Target, a class I SAM-dependent methyltransferase from Vulcanisaeta (possibly a single domain): MSLAIMGDGMYEELRHFNEKVARAYRLEELPLCWVYIVTARVLRSIVRPPARILEIGPGTGRLANMLAGYGYYVVGVDISLPMLRQARRFNRPDFINGTSWQMPIVNGRFDAVVATLTLHHWSKREESIRIIYELLRPGSALIIVEADKDRVRFVGSHGCTERCFTELLSPYFSISIRKMFPLIIAIGKKLK

Starting design, a 63-residue minibinder: MREVRDRLQLLIDVDDDGNARIPGQSSGRATAEYDEDNDRWIVDLTYRDDDTDEEVTTTIFLR

Here is the predicted structure of the unmutated complex.
């Protein structure tokens, strides 16, 4: 397995989960890139490039750069200015220093919003969902990928359940849930 | 501001003089600087958050 270290706590928590699986001791490191690949597959099944994509919490920019390479016009929003200064930019994604609940950008311009394994960093989840709703074009989608707390233990404050997503998203979105162990994927469609 | 405006207008509502309109907030002020070392524009958008009555600066990196 590649020793691609993500440099955030999310990798360590996924590693902890895998250490509880007896046959996974020698393979205790799962590449977090596979989660980005899953996210990209889901996005491509909903929105074909070229399209404008907002990524919440891109970290070092791996997913943002991957999506830009597929032909999407990608903007990443991250609270960490130092992270954004160093973000991977080979395929030229754009970045904004900010949070999901404070993004002073124009409404109605995005074809999708994606967030991967970052929901635990949202201090104001309900406000973030409202703002994301306003940023999306009608008929567009929000995609959130998380550890499935109904099916995996020891994720602490991380992850979400189907109920967690339903309660969070239903005020604004028509919701579809896909489960792919150990992940749960929420797709919220902005109908109007 | 004119040099970067075409790229920036997809994200924020800004005129050639750097005056910005922000959804639900007071008017803002944007300045842009080209970062030659990293081949990108750095834009600072400053506005007053009406809810907190604090001045906020948002940094945007554009290629």
């Amino acid at each position: 397995m590649s020793l691609a270290i993500m440099g955030d706590g999310m990798y360590e928590e996924l590693r902890h989960f895998n250490e509880k699986v007896a046959r996974a001791y020698r393979l205790e490191e799962l590449p977090l890139c596979w989660v980005y690949i899953v996210t990209a597959r889901v996005l491509r099944s909903i929105v074909r490039p070229p399209a404008r994509i907002l990524e919440i919490g891109p970290g070092t920019g791996r997913l943002a750069n991957m999506l830009a390479g597929y032909g999407y016009y990608v903007v990443g929003v991250d609270i960490s200015l130092p992270m954004l200064r160093q973000a991977r930019r080979f395929n030229r994604p754009d970045f904004i220093n900010g949070t999901s609940w404070q993004m002073p950008i124009v409404n109605g311009r995005f074809d999708a919003v994606v967030a991967t394994l970052t929901l635990h960093h949202w201090s104001k989840r309900e406000e973030s969902i409202r703002i994301i709703y306003e940023l999306l074009r009608p008929g567009s989608a929000l995609i959130i990928v998380e550890a499935d707390k109904d099916r995996v233990r020891f994720v602490g404050s991380h992850g979400c359940t189907e109920r967690c997503f339903t309660e969070l998203l239903s005020p604004y979105f028509s919701i579809s849930i896909r489960k792919m162990f150990p992940l749960i994927i929420a797709i919220g469609k902005k109908l109007k | 501001m004119r040099e970067v405006r075409d790229r920036l207008q997809l994200l924020i509502d800004v005129d050639d003089d750097g005056n910005a309109r922000i959804p639900g907030q007071s008017s803002g002020r944007a300045t842009a600087e080209y970062d030659e070392d990293n081949d990108r524009w750095i834009v600072d958008l400053t506005y007053r958050d009406d809810d907190t009555d604090e001045e906020v600066t948002t940094t945007i990196f554009l290629r």

The site runs along the edge of a target sheet, where the binder's fourth strand pairs backbone to backbone with F95 and N97. On one side lies a target helix bearing L81, L84 and several arginines. On the other, the target's P104–R109 loop meets the binder's first helix, a loop and part of its sheet. All structures and binding outcomes here are model predictions, not measurements.

## Variant 1

L10→A, in the binder's first helix, is predicted to weaken binding. L10 hydrogen-bonds to target R52 through its backbone, and the alanine variant has no reliable docked structure. Alanine keeps that backbone, so the leucine's bulk probably matters, either for the interface or for the fold.

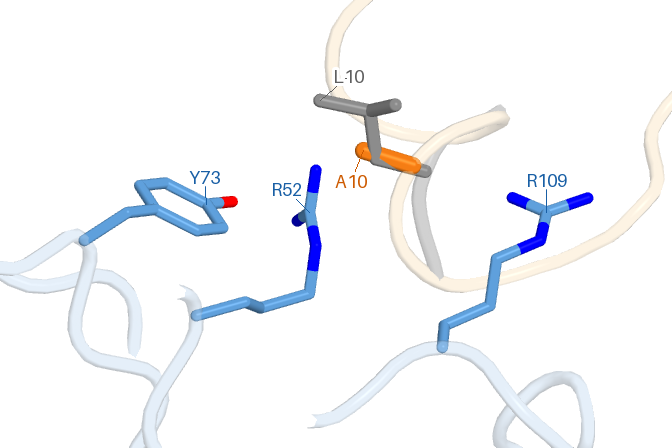
L10→A near target R52, Y73 and R109, with the old side chain gray, the new one orange and the target's residues blue. Here and below, any dashes link polar atoms that lie close in one sampled model; the description keeps to bonds found in a majority of the models.

## Variant 2

With D13→S, the design is less likely to bind, by the model. Binder D13 sits in a loop and only grazes target V106, yet with serine the model cannot place the binder with confidence. So light a contact does not explain the result, though the aspartate may help shape its loop.

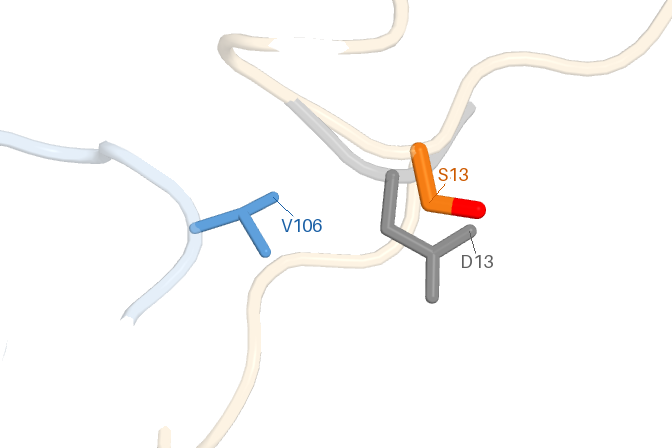
D13→S beside target V106.

## Variant 3

I12→M leaves predicted binding about the same. This binder loop residue shifts from target I105 to neighbouring P104, while small contacts come and go elsewhere. One hydrophobic side chain seems to serve as well as the other, and the starting design remains the current lead.

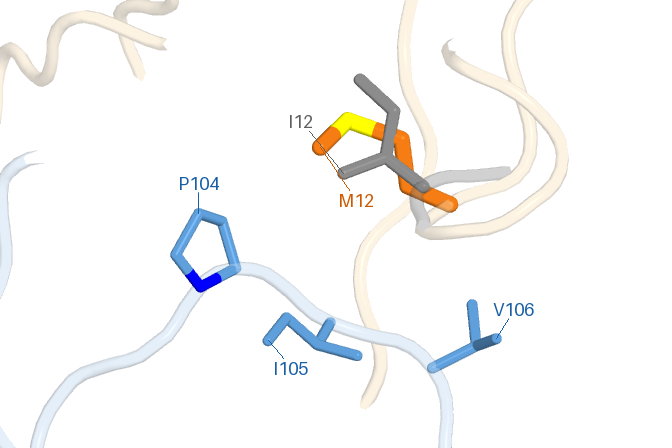
I12→M with target P104, I105 and V106.

## Variant 4

The pair R7→M/R63→K is predicted to bind worse. In the current lead, both binder arginines lie near target R92, and the terminal R63 also packs against target R89 and bonds to its backbone. Removing the charge at position 7 might be expected to ease repulsion, but no dependable complex emerges. Neither change can be singled out.

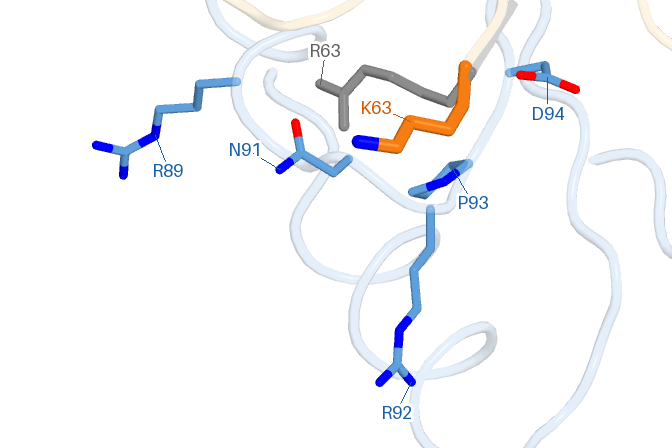
R63→K among target R89 and N91–D94.

## Variant 5

L11→D is predicted to weaken binding. From the binder's first helix, L11 rests on target V75 and makes a backbone hydrogen bond with target V106. The aspartate variant has no convincing placement, plausibly because a short, charged group cannot fill a nonpolar spot fitted to leucine.

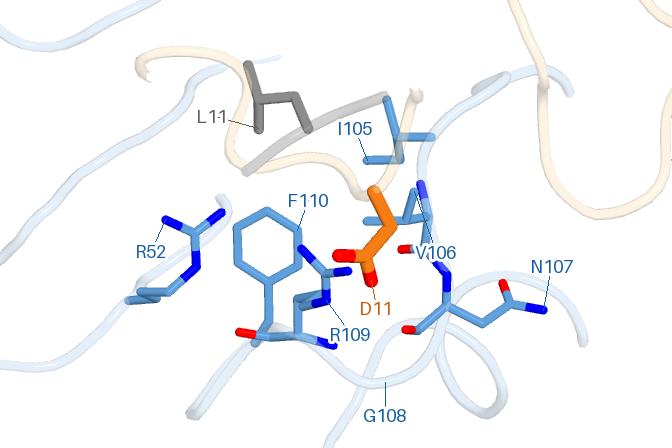
L11→D, overlaid on the earlier pose, with target R52 and I105–F110.

## Variant 6

Predicted binding is essentially unchanged by L62→A. On the binder's fourth strand, alanine lies against target D94 just as leucine does, although a few contacts elsewhere drop away. The longer side chain appears to add little beside this charged residue. The current lead keeps L62.

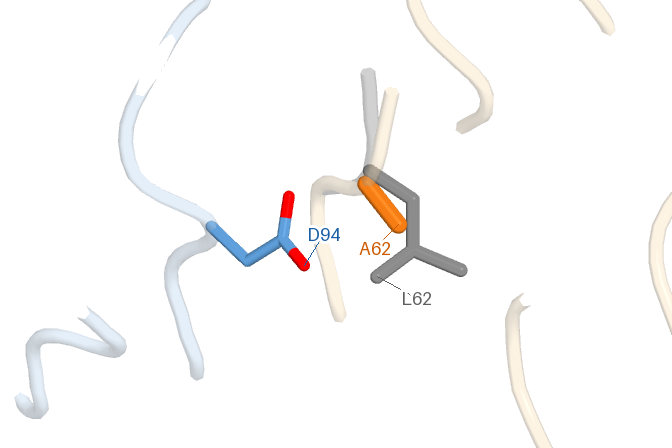
L62→A against target D94.

## Variant 7

R40→K/R63→K is about as likely to bind as the current lead, by the model. On the binder's third strand, position 40 moves away from the like-charged target R89, packs on target R88, N91 and F95, and bonds to the backbone of N91 and P93. Binder K63 gives up the R89 contacts but keeps its backbone bond to target D94.

The rearrangement brings no net gain and is not kept. Tolerance of K63 here casts suspicion on R7→M in variant 4, without proving it responsible.

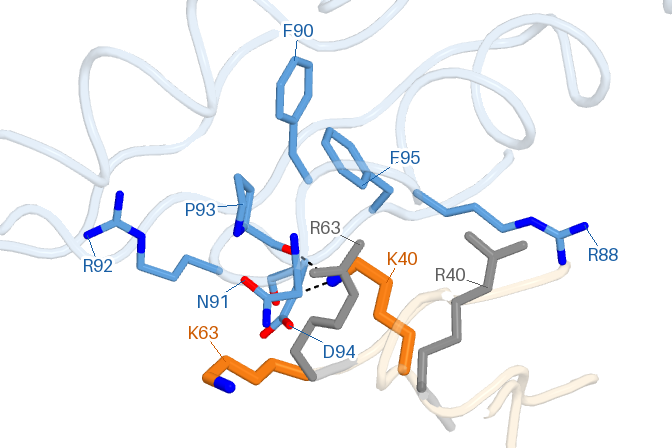
R40→K/R63→K with target R88 and F90–F95.

## Variant 8

R40→H/T58→N is predicted to strengthen binding and becomes the current lead. Binder H40 replaces a positive charge near target R89 with a mostly neutral ring that packs on target R88 and hydrogen-bonds to it.

On the fourth strand, binder N58 keeps threonine's contact with target P104, and its amide adds hydrogen bonds to target Q102 and the backbone of N97. Binder Y47 also takes over from D49 in bonding to Q102. Reduced repulsion and better polar pairing are both plausible causes, but the changes are not tested separately.

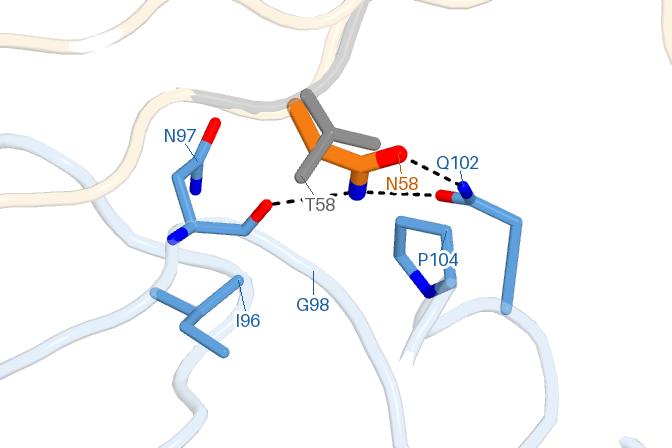
T58→N with target I96, N97, G98, Q102 and P104.

## Variant 9

The model expects T59→P to bind worse. Binder P59 retains a backbone hydrogen bond with target N97 and packs on target L81 and N97, but the bonds from binder Y47 to target Q102 and from binder Q9 to target R109 disappear. Proline lacks a backbone NH and restricts the chain, so it may strain the pairing strand.

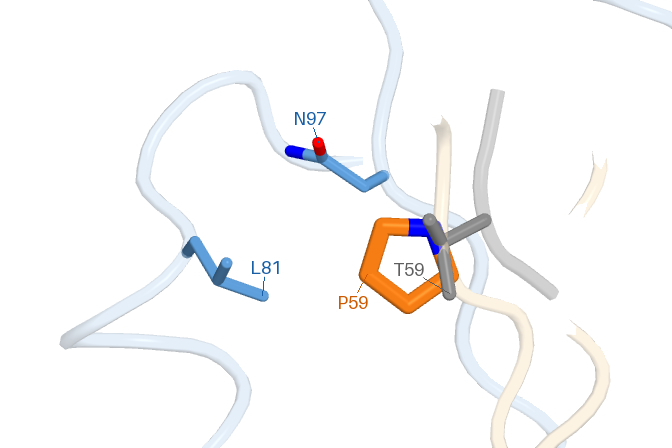
T59→P beside target L81 and N97.

## Variant 10

H40→Q makes no appreciable difference to predicted binding. Like histidine, the binder's glutamine packs on target R88 and hydrogen-bonds to it, and binder D35 gains a salt bridge to the same arginine. Either polar side chain seems adequate, and H40 stays.

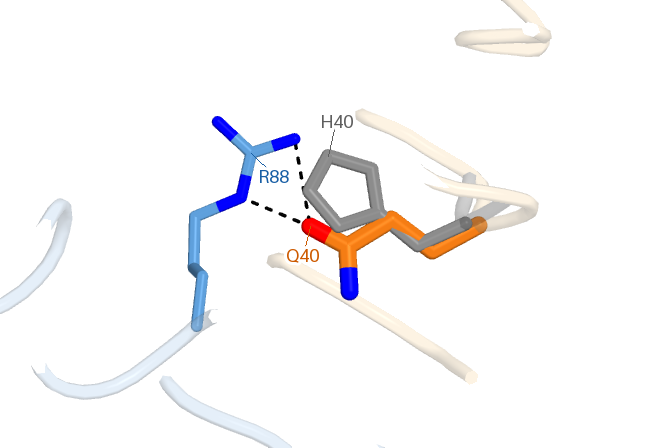
H40→Q next to target R88.

## Variant 11

D13→W makes the design far less likely to bind, by the model. The binder's aspartate has only a glancing contact with target V106, and tryptophan yields no trustworthy complex. With both a small and a large replacement faring worse, the likelier explanation is a role for aspartate within the binder, which the interface contacts cannot confirm.

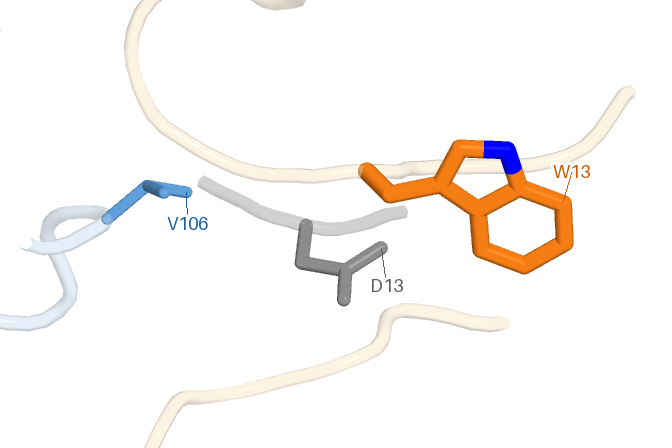
D13→W near target V106.

## Variant 12

L11→D, now made in the current lead carrying H40 and N58, is predicted to bind much worse. The model again finds no secure docking once the leucine resting on target V75 is replaced. The gains on the binder's sheet apparently cannot make up for it.

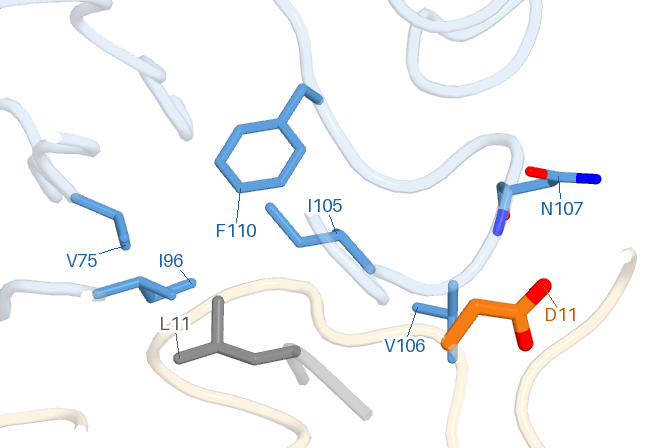
L11→D, overlaid on the earlier pose, with target V75, I96, I105–N107 and F110.

## Variant 13

T59→Y is predicted to bind better and is carried forward as the current lead. Binder Y59 preserves the backbone pairing with target N97 and also packs against that residue. Farther away, binder R7 settles against target Y73 and D94, forming a salt bridge with the latter.

Proline also packs on N97, so that contact alone is unlikely to be the reason. Tyrosine suits a strand and keeps its backbone NH, and may help seat the whole binder.

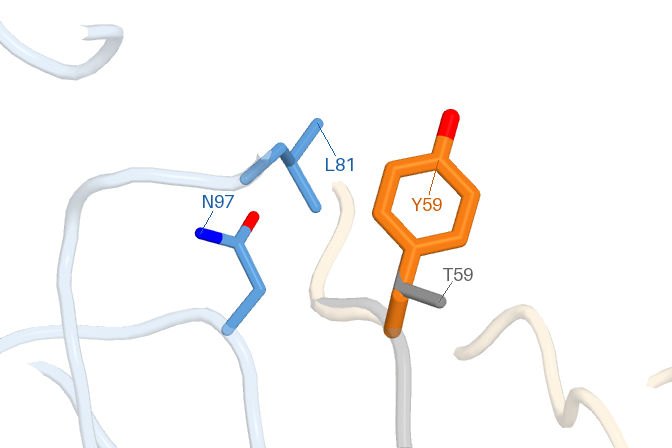
T59→Y beside target L81 and N97.

## Variant 14

L11→I is predicted to weaken binding sharply. In the current lead, binder L11 nestles against target V75 and F110 while its backbone bonds to target V106. With isoleucine, the docking becomes uncertain. Hydrophobicity alone is evidently not enough: branching next to the backbone may spoil the fit or disturb the helix.

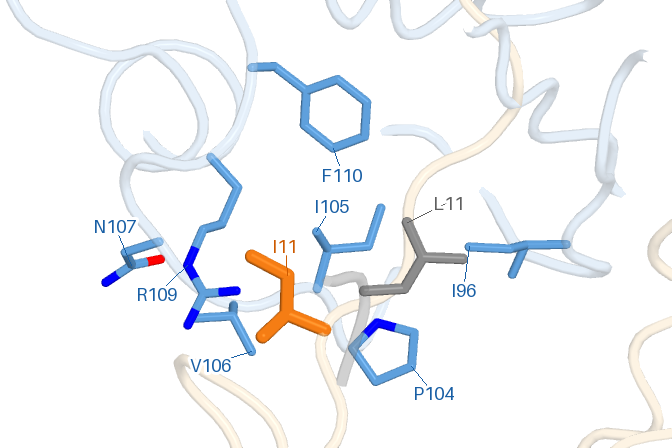
L11→I, overlaid on the earlier pose, with target I96, P104–N107, R109 and F110.

## Variant 15

With F61→Y, predicted binding holds roughly level. The binder's tyrosine keeps the backbone pairing with target F95 and the packing on F95 and R88, but loses phenylalanine's contacts with target L81 and L84. Binder H40 also loses its bond to the backbone of R88. The hydroxyl offers no apparent advantage, and F61 is retained.

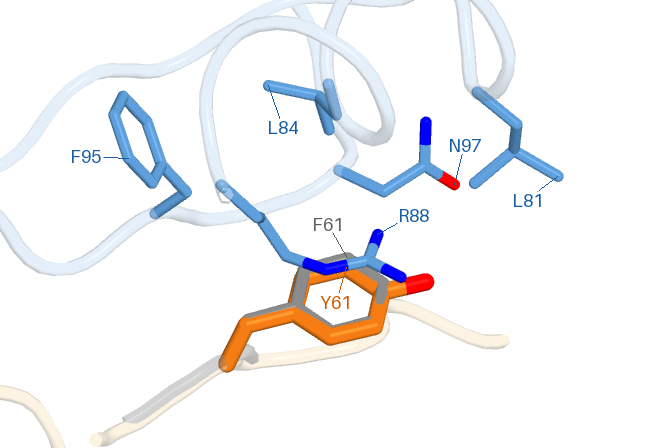
F61→Y with target L81, L84, R88, F95 and N97.

## Variant 16

N38→D is more likely to bind, by the model, and becomes the current lead. In this binder loop, asparagine only brushes target R88, whereas the similarly sized aspartate forms salt bridges with target R85 and R88. Binder H40 stops hydrogen-bonding to R88, but matching a negative charge to this positive helix appears to outweigh that loss.

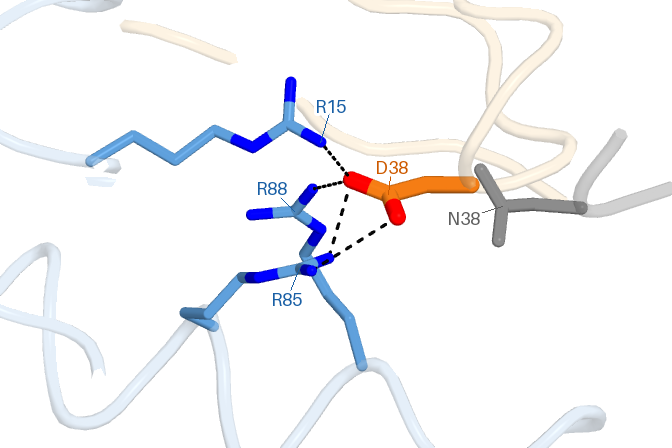
N38→D with target R15, R85 and R88.

## The resulting design

The best design carries N38→D/R40→H/T58→N/T59→Y. It is predicted to bind far better than the start, with a confidently modelled interface.

Final sequence: MREVRDRLQLLIDVDDDGNARIPGQSSGRATAEYDEDDDHWIVDLTYRDDDTDEEVTNYIFLR

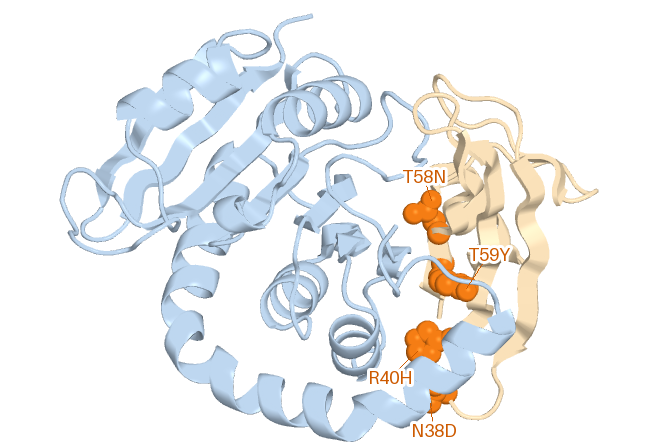
The final complex, with the target pale blue, the binder pale orange and the side chains that differ from the start as orange spheres.

## What this target wants

The predictions favor a binder strand paired with target F95 and N97. Along it, they favor tyrosine at binder position 59 and an aromatic ring at 61, where phenylalanine reaches target L81 and L84. Asparagine at 58 fits the polar groups of target N97 and Q102, although its benefit is seen only together with H40. Facing target R85 and R88, the model prefers aspartate at binder position 38 and accepts histidine or glutamine at 40.

On the other side, the predictions favor keeping binder L11 against target V75 and F110, and binder L10 against target R52, Y73 and R109. Binder R7 supplies a salt bridge to target D94, while binder I22, L45 and Y47 cover target P104. Binder positions 12 and 62 tolerate methionine and alanine, respectively.

The predictions argue against proline in the pairing strand, alanine at binder position 10, and aspartate or even isoleucine at 11. They also favor leaving binder D13 in place, however little it touches the target.